# Shaping a minibinder for RPABC3

The binder covers a broad stretch of beta sheet, its flanking loops and a short helix on RPABC3, a subunit shared by RNA polymerases I, II and III.

Target sequence: MSDPLLFDDTFTITAINSQKYDRVSRLSCTSSDSVTTFTLDINSELYPCAVGESVSMALASTLSLDGKEATGAKASWREVGAGEQTLANDYDYVCHGKVYRFEEAATQGNMAVFVSFGGLLLYLEGPYKKLAPLRIDYVYLLLKK

Starting binder, 93 residues: GDFLDALLKLKTGTFVVMFANSSFDKDDENSPFELPEYLLEIIATFNPKTKLYDVEVLFNGKKIKEFKGYSADEVEELFDKGKKEFEKFLKSQ

Predicted structure:
Amino acid sequence: MSDPLLFDDTFTITAINSQKYDRVSRLSCTSSDSVTTFTLDINSELYPCAVGESVSMALASTLSLDGKEATGAKASWREVGAGEQTLANDYDYVCHGKVYRFEEAATQGNMAVFVSFGGLLLYLEGPYKKLAPLRIDYVYLLLKK
Amino acid sequence: GDFLDALLKLKTGTFVVMFANSSFDKDDENSPFELPEYLLEIIATFNPKTKLYDVEVLFNGKKIKEFKGYSADEVEELFDKGKKEFEKFLKSQ
Repeated sequence: MSDPLLFDDTFTITAINSQKYDRVSRLSCTSSDSVTTFTLDINSELYPCAVGESVSMALASTLSLDGKEATGAKASWREVGAGEQTLANDYDYVCHGKVYRFEEAATQGNMAVFVSFGGLLLYLEGPYKKLAPLRIDYVYLLLKK
Repeated sequence: GDFLDALLKLKTGTFVVMFANSSFDKDDENSPFELPEYLLEIIATFNPKTKLYDVEVLFNGKKIKEFKGYSADEVEELFDKGKKEFEKFLKSQ
């Protein structure tokens, strides 16, 4: 069975900014070894979060359980909504978006990855080796607690 | 497409398409450090009794429309229409 995950790690929520909207917050999260961090604009009504909670975050090329290779802009909320067993079944919060930018991070050996989910943003920074599978392409963000 | 940049599934069978007017770019001094100024949400929830979707549309967190008993095709049309209307709104600003 192929693994569709391009990135997978466990994080602690270190900050939440909910200044403007009741339903959208910006999370700041740090991995347990502190070498990977992300900030994420999230619908906090649909996925309630608190500082200090642990969250597993993954990026996947496909929701297919057989781990088929990513095929670009293939996104189908209808397959998930139709009750098809997918990778999304194991998670609590799933977004589809696009990786649109890579940058070298200030920390030597780290890179930064930028993903947009309809304009709500993920900024992910960590070691190149962990982030190397990511491409300028569509991805699924998957969260669970 | 951009309209597929969406929250696809929650444990409750809810799908949300969100459109916002911000992006993060650390080289752009105008990149937002706060949540977006405008946010459109189209929230489709599968109703297991009817096997259809009930839809809410929120603008800046306030419900502005709702639809009941929509097929998946009708929901997708709402996602497309919402994207076009949001883009039109941004241009008028």

All structures and outcomes here are computed rather than measured, so read every effect on binding as a prediction. Each round makes swaps in the current lead, the best binder so far.

## Round 1

Q: Binder Leu35 lies against target Lys20, Tyr21 and Val24, while binder Leu58 and, faintly, Ile43 meet target Arg23. What do L35E, I43A and L58A do together?

A: The variant underperforms in silico and is dropped. It cannot be placed reliably on the target. Lost hydrophobic packing is a plausible cause, though no single swap can be blamed.

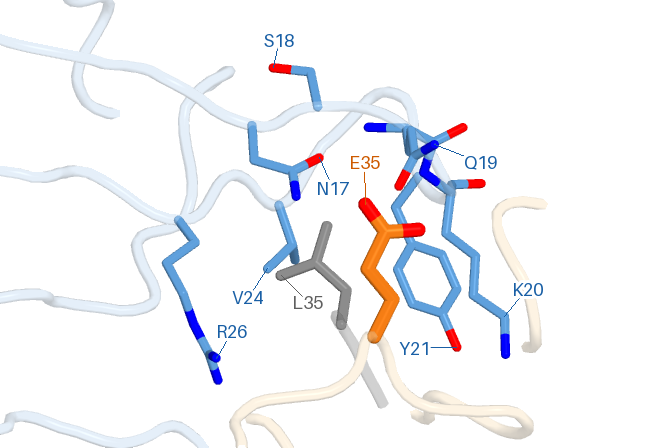
L35E laid onto the earlier pose near target Lys20, Tyr21 and Val24, with the old side chain gray, the new one orange and target residues blue. Each close-up shows one of several predicted models, with close polar atoms joined by dashes; some don't hold up in repeat predictions, and the text doesn't count them.

## Round 2

Q: Binder Asp25 sits in a loop with no steady target contact. How does D25L fare?

A: The modelled interface improves, making this the current lead. Leu25 packs against target Tyr100, although binder Lys26 loses its salt bridge to target Glu103. The benefit may come from the new packing or from removing a charge beside a largely nonpolar patch.

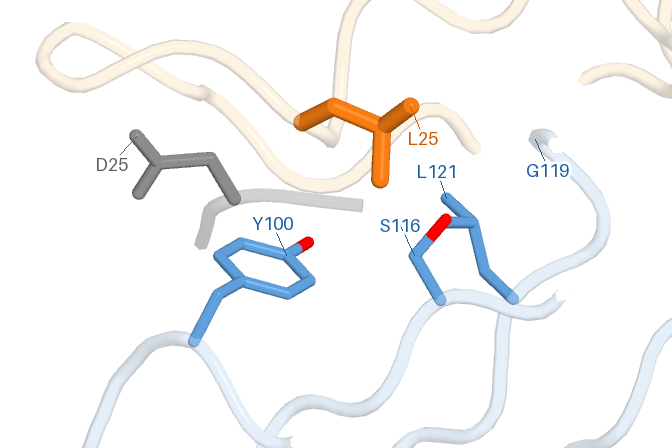
D25L near target Tyr100 and Leu121, with the old binder laid onto the new pose.

## Round 3

Q: Leu8, in the binder's first strand, now rests on target Tyr93 and Cys95. What follows from L8K?

A: The result is inferior by the score and is set aside. The pose shifts, Lys8 meets target Trp77, and the strand loses backbone hydrogen bonds to target His96 and Gly118. A charge probably suits leucine's hydrophobic site poorly.

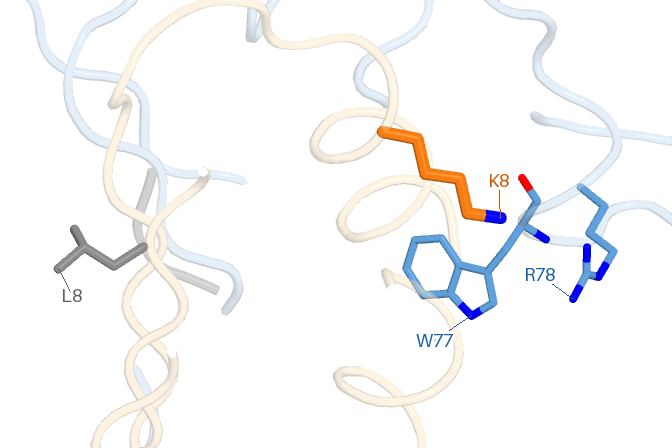
L8K near target Trp77 and Arg78, with the old binder laid onto the new pose.

## Round 4

Q: Binder loop residue Glu29 has no lasting partner on the target. What does E29D do?

A: The score barely moves, so the lead stands. Asp29 keeps the charge and likewise finds no partner, which may explain the tolerance.

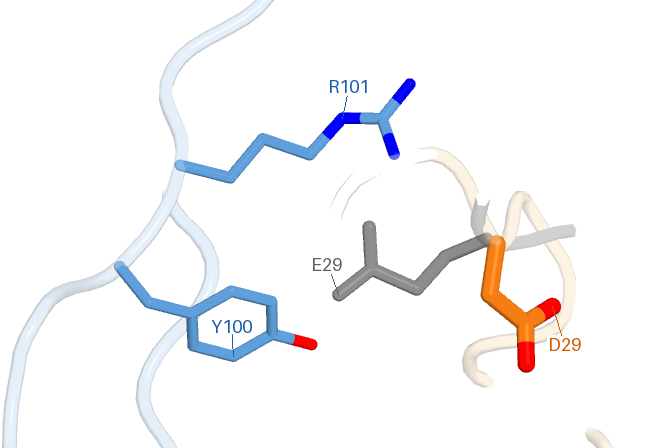
E29D near target Tyr100 and Arg101.

## Round 5

Q: Binder Leu8 still contacts target Tyr93 and Cys95. How does L8Y compare?

A: It performs about equally in silico and is not kept. Tyr8 touches the same residues, suggesting that this site accepts an aromatic ring more readily than lysine's charge.

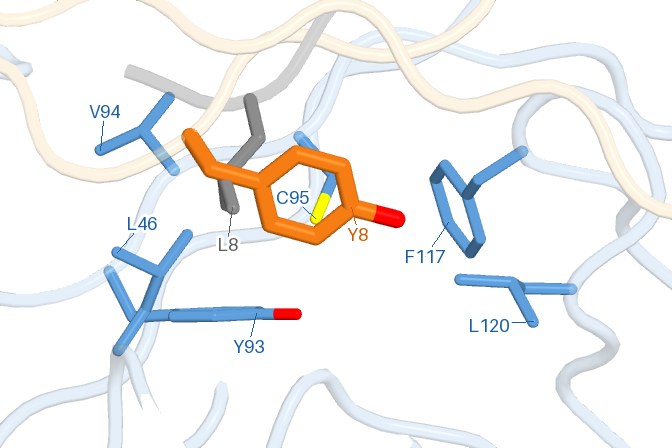
L8Y beside target Tyr93 and Cys95.

## Round 6

Q: Asp2, near the binder's amino terminus, makes no steady target contact. What comes of D2P?

A: The modelled interface holds level, and the lead stays. Pro2 also remains clear of the target, so its chemistry probably matters little.

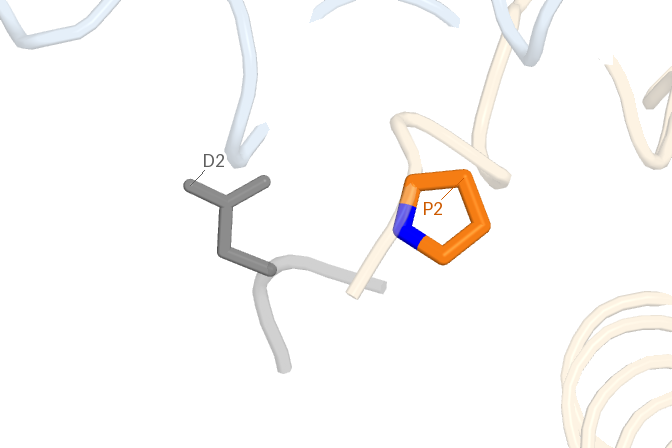
D2P, with no target residue close enough to draw.

## Round 7

Q: Ala6, in the binder's first strand, grazes target His96, Phe117 and Gly118. What happens with A6W?

A: The variant roughly ties by the score and is not adopted. In a shifted pose, Trp6 packs against target Trp77, His96 and Tyr140 and forms a backbone hydrogen bond with His96. Binder Leu4 and Asp5 lose their hydrogen bonds to the target, perhaps cancelling the gain.

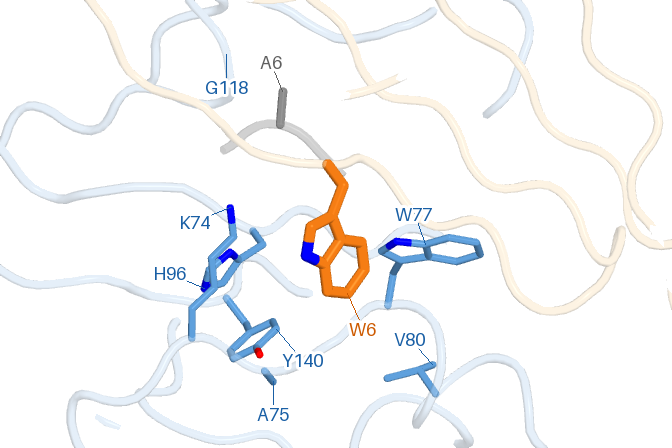
A6W among target Trp77, His96 and Tyr140.

## Round 8

Q: Phe19, in the binder's second strand, only brushes target Gly118. What is the effect of F19T?

A: The modelled interface deteriorates sharply, and the swap is discarded. No dependable pose emerges. Target contacts do not explain this; the ring may support the binder's own fold.

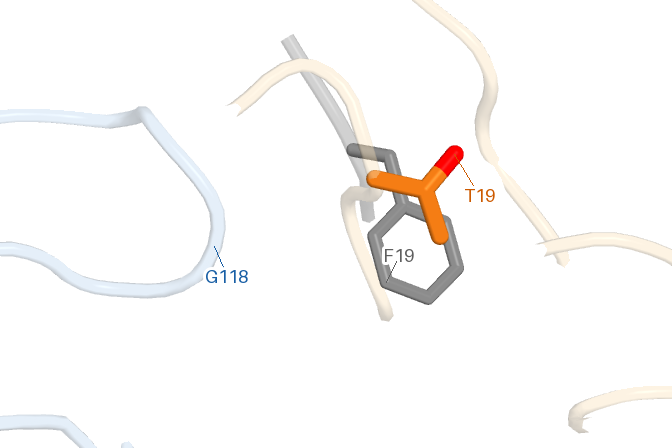
F19T laid onto the earlier pose near target Gly118.

## Round 9

Q: Binder Phe15 leans on target Trp77, binder Glu37 skims target Lys20 and Tyr21, and binder Glu41 forms a salt bridge with target Arg23 and a hydrogen bond with target Asn43. What about F15E, E37D and E41D together?

A: This combination is far inferior by the score and is dropped. Its placement is uncertain. A charge beside the tryptophan or a shorter reach toward the arginine could be responsible, but the effects cannot be separated.

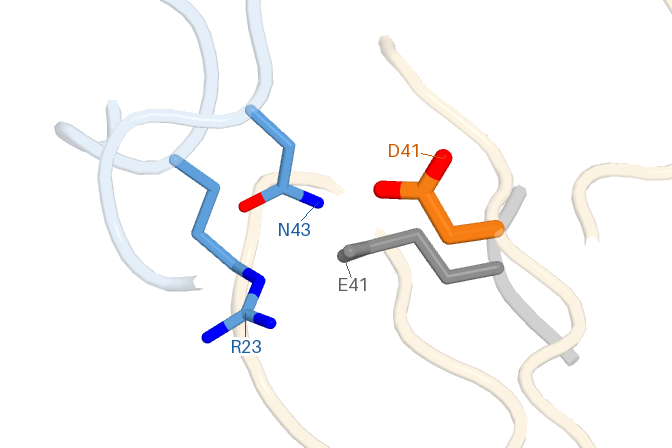
E41D laid onto the earlier pose near target Arg23 and Asn43.

## Round 10

Q: Binder loop residue Ser22 sits against target Leu121. How does S22V turn out?

A: It underperforms badly in silico, leaving the lead in place. With no reliable pose, the cause is unclear. Branched valine might crowd the loop, or the serine hydroxyl might help hold its shape.

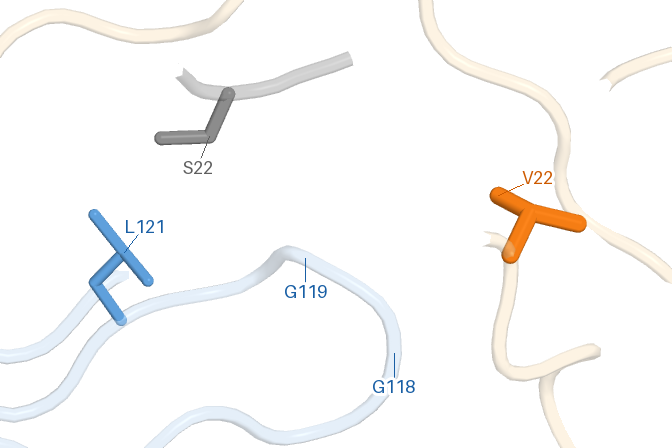
S22V laid onto the earlier pose near target Gly118, Gly119 and Leu121.

## Round 11

Q: Binder Phe3 grazes target Trp77, binder Leu25 contacts target Tyr100, and binder Leu35 lies along target Ser18, Gln19 and Val24 through Arg26. What do F3I, L25T and L35F yield?

A: The score is about the same, and none is kept. Ile3 still grazes the tryptophan, while Phe35 meets target Asn17, Lys20, Val24 and Arg26. Thr25 loses the tyrosine contact, hinting that removing aspartate was what helped in round 2, though the other swaps could be compensating.

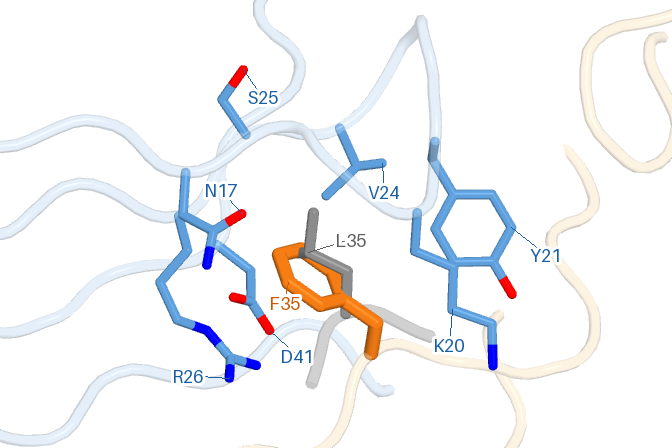
L35F among target Asn17, Lys20, Val24 and Arg26.

## Round 12

Q: Binder Ala6 lightly touches target His96, Phe117 and Gly118. What does A6N change?

A: Little changes in silico, so alanine stays. Asn6 packs against target Gly118, while binder Asp5 loses its backbone hydrogen bond there. Position 6 appears to tolerate quite different side chains.

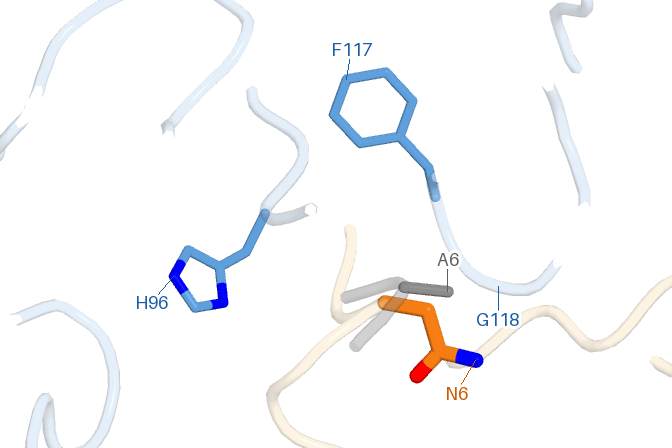
A6N near target His96, Phe117 and Gly118.

## Round 13

Q: Lys9, in the binder's first strand, touches target Val80 and pairs its backbone with target Val94. How does K9F perform?

A: It is far superior by the score and becomes the current lead. The pose shifts, and Phe9 keeps the backbone pairing while packing against target Leu63, Val80 and Val94. An aromatic ring probably covers this hydrophobic cluster better than a flexible, charged lysine.

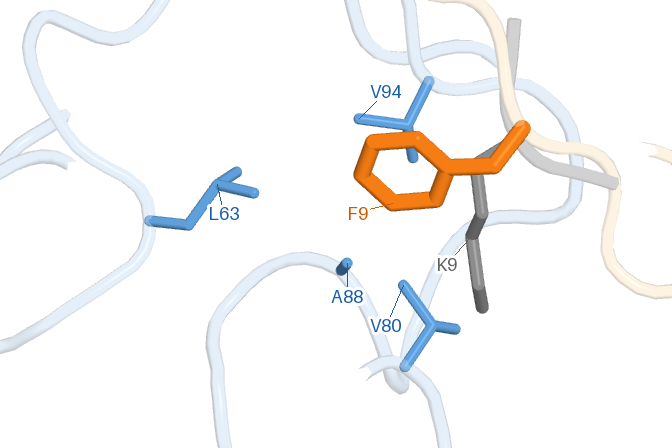
K9F among target Leu63, Val80, Ala88 and Val94.

## Round 14

Q: Asp5, on the same binder strand, now only skims target His96 and Gly118. What results from D5A?

A: The modelled interface deteriorates, so aspartate is retained. Ala5 makes similarly faint contacts, but the pose shifts and binder Lys11 loses its backbone pairing with target Asp92. Local contacts offer no explanation; aspartate may help position the strand indirectly.

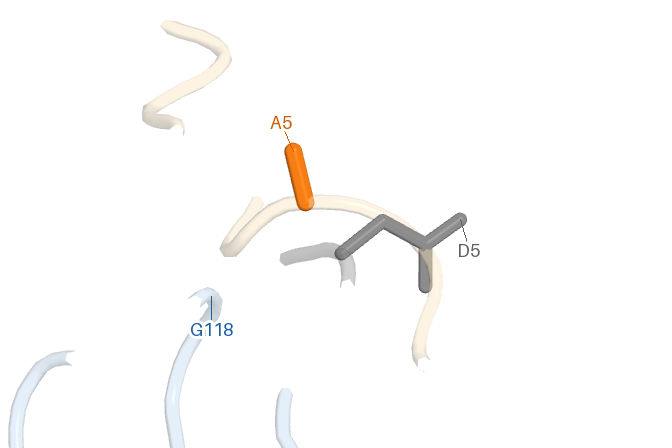
D5A near target Gly118.

## Round 15

Q: Phe15, in the binder's second strand, rests on target Trp77 and Val80. Where does F15M land?

A: It runs about level in silico and is not carried forward. Met15 keeps the tryptophan contact but not the valine, suggesting that another sizeable nonpolar side chain can serve here.

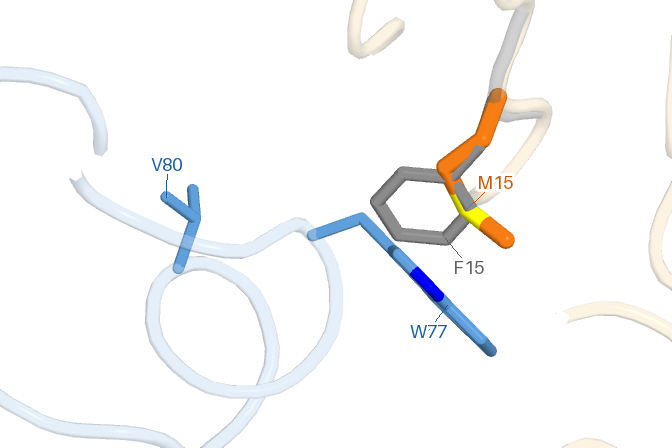
F15M beside target Trp77 and Val80.

## Round 16

Q: Leu4, early in the binder's first strand, lies against target Gly118. What does L4D bring?

A: The score is essentially unchanged, and the lead stands. Asp4 keeps that contact and hydrogen-bonds to target Ser116 and the backbone of target Gly118 and Gly119. The cost of stripping water from a carboxylate may offset these bonds.

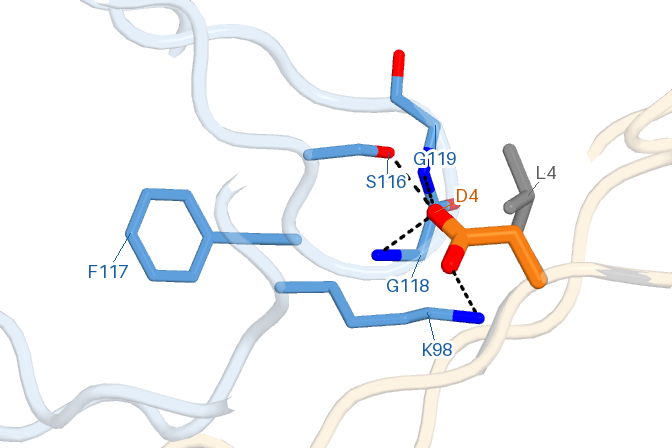
L4D near target Ser116, Gly118 and Gly119.

## Round 17

Q: Binder Leu8 contacts target Tyr93 and Cys95, and binder Phe19 brushes target Gly118. Binder loop residue Phe33 rests on target Leu121 and Tyr123, with a backbone hydrogen bond to target Arg26. How do L8Y, F19N and F33M fare?

A: The variant underperforms heavily in silico and is rejected. Tyr8 and Met33 preserve the old contacts, and Met33 adds packing on target Arg26 and Phe114. Asn19 has no steady contact, and salt bridges to target Asp22 and Arg23 disappear. Given rounds 5 and 8, a polar residue at position 19 is the likeliest cause, though it is not isolated here.

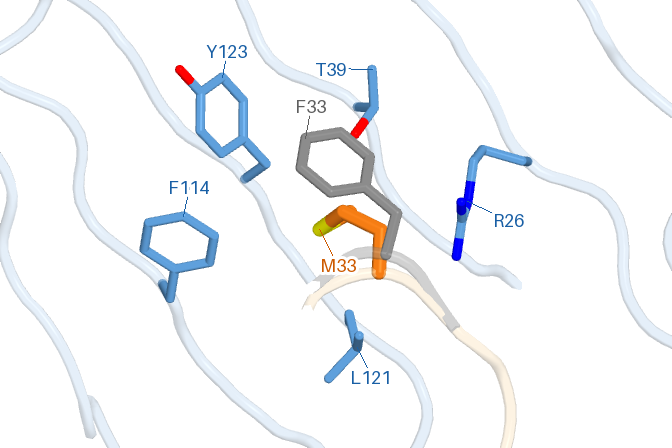
F33M among target Arg26, Phe114, Leu121 and Tyr123.

## Round 18

Q: Binder Phe3 has no steady target contact, binder Leu4 meets target Gly118, and binder Ala20, in the second strand, grazes target Gly118 and Gly119. What do F3M, L4D and A20G do together?

A: The combination outperforms the current lead in silico and replaces it. Met3 stays unengaged, Asp4 hydrogen-bonds to target Ser116 and Gly119, and Gly20 pairs its backbone with target Gly118. Since L4D alone was neutral, losing the methyl at position 20 may help by allowing a closer approach, but the credit belongs to the group.

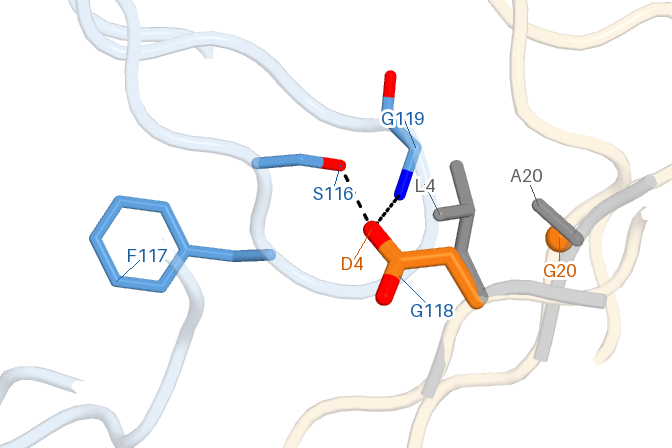
L4D and A20G near target Ser116, Phe117, Gly118 and Gly119.

## What this target wants

The best design comes from round 18. It carries F3M, L4D, K9F, A20G and D25L, has a confidently predicted interface, and is far superior to the start by the score.

Final binder: GDMDDALLFLKTGTFVVMFGNSSFLKDDENSPFELPEYLLEIIATFNPKTKLYDVEVLFNGKKIKEFKGYSADEVEELFDKGKKEFEKFLKSQ

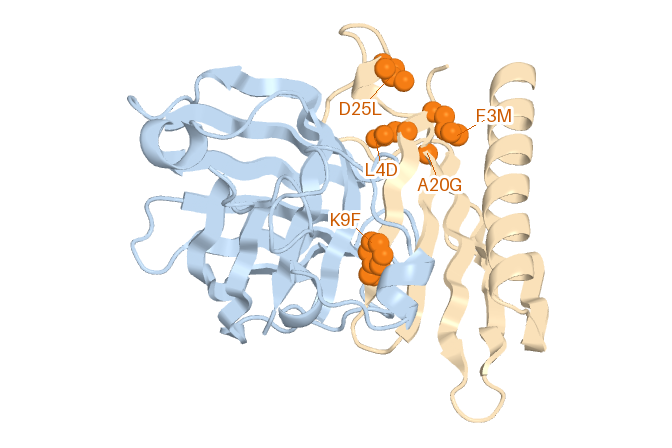
The final complex, with the target pale blue, the binder pale orange and side chains that differ from the start as orange spheres.

The predictions favor a first binder strand that pairs its backbone with target Asp92, Val94 and His96 and presents hydrophobic side chains. Phenylalanine at binder position 9 gives the clearest gain, while position 8 accepts leucine or tyrosine. Position 15 suits phenylalanine or methionine against target Trp77.

Around target Ser116 through Gly119, the models favor binder Asp4 and Gly20, which arrive together with Met3. They also prefer serine to valine at binder position 22 and an uncharged residue at 25. A large nonpolar side chain at binder position 35 covers the patch around target Val24, and binder Glu56 and Lys62 form salt bridges with target Arg23 and Asp22, respectively.

The predictions argue against lysine at binder position 8, alanine at 5 and polar replacements for Phe19, even though the last two sites barely touched the target when tested. They also disfavor the combinations that put glutamate at 15 or 35. Extra contacts alone, as with tryptophan at 6, do not ensure better predicted binding.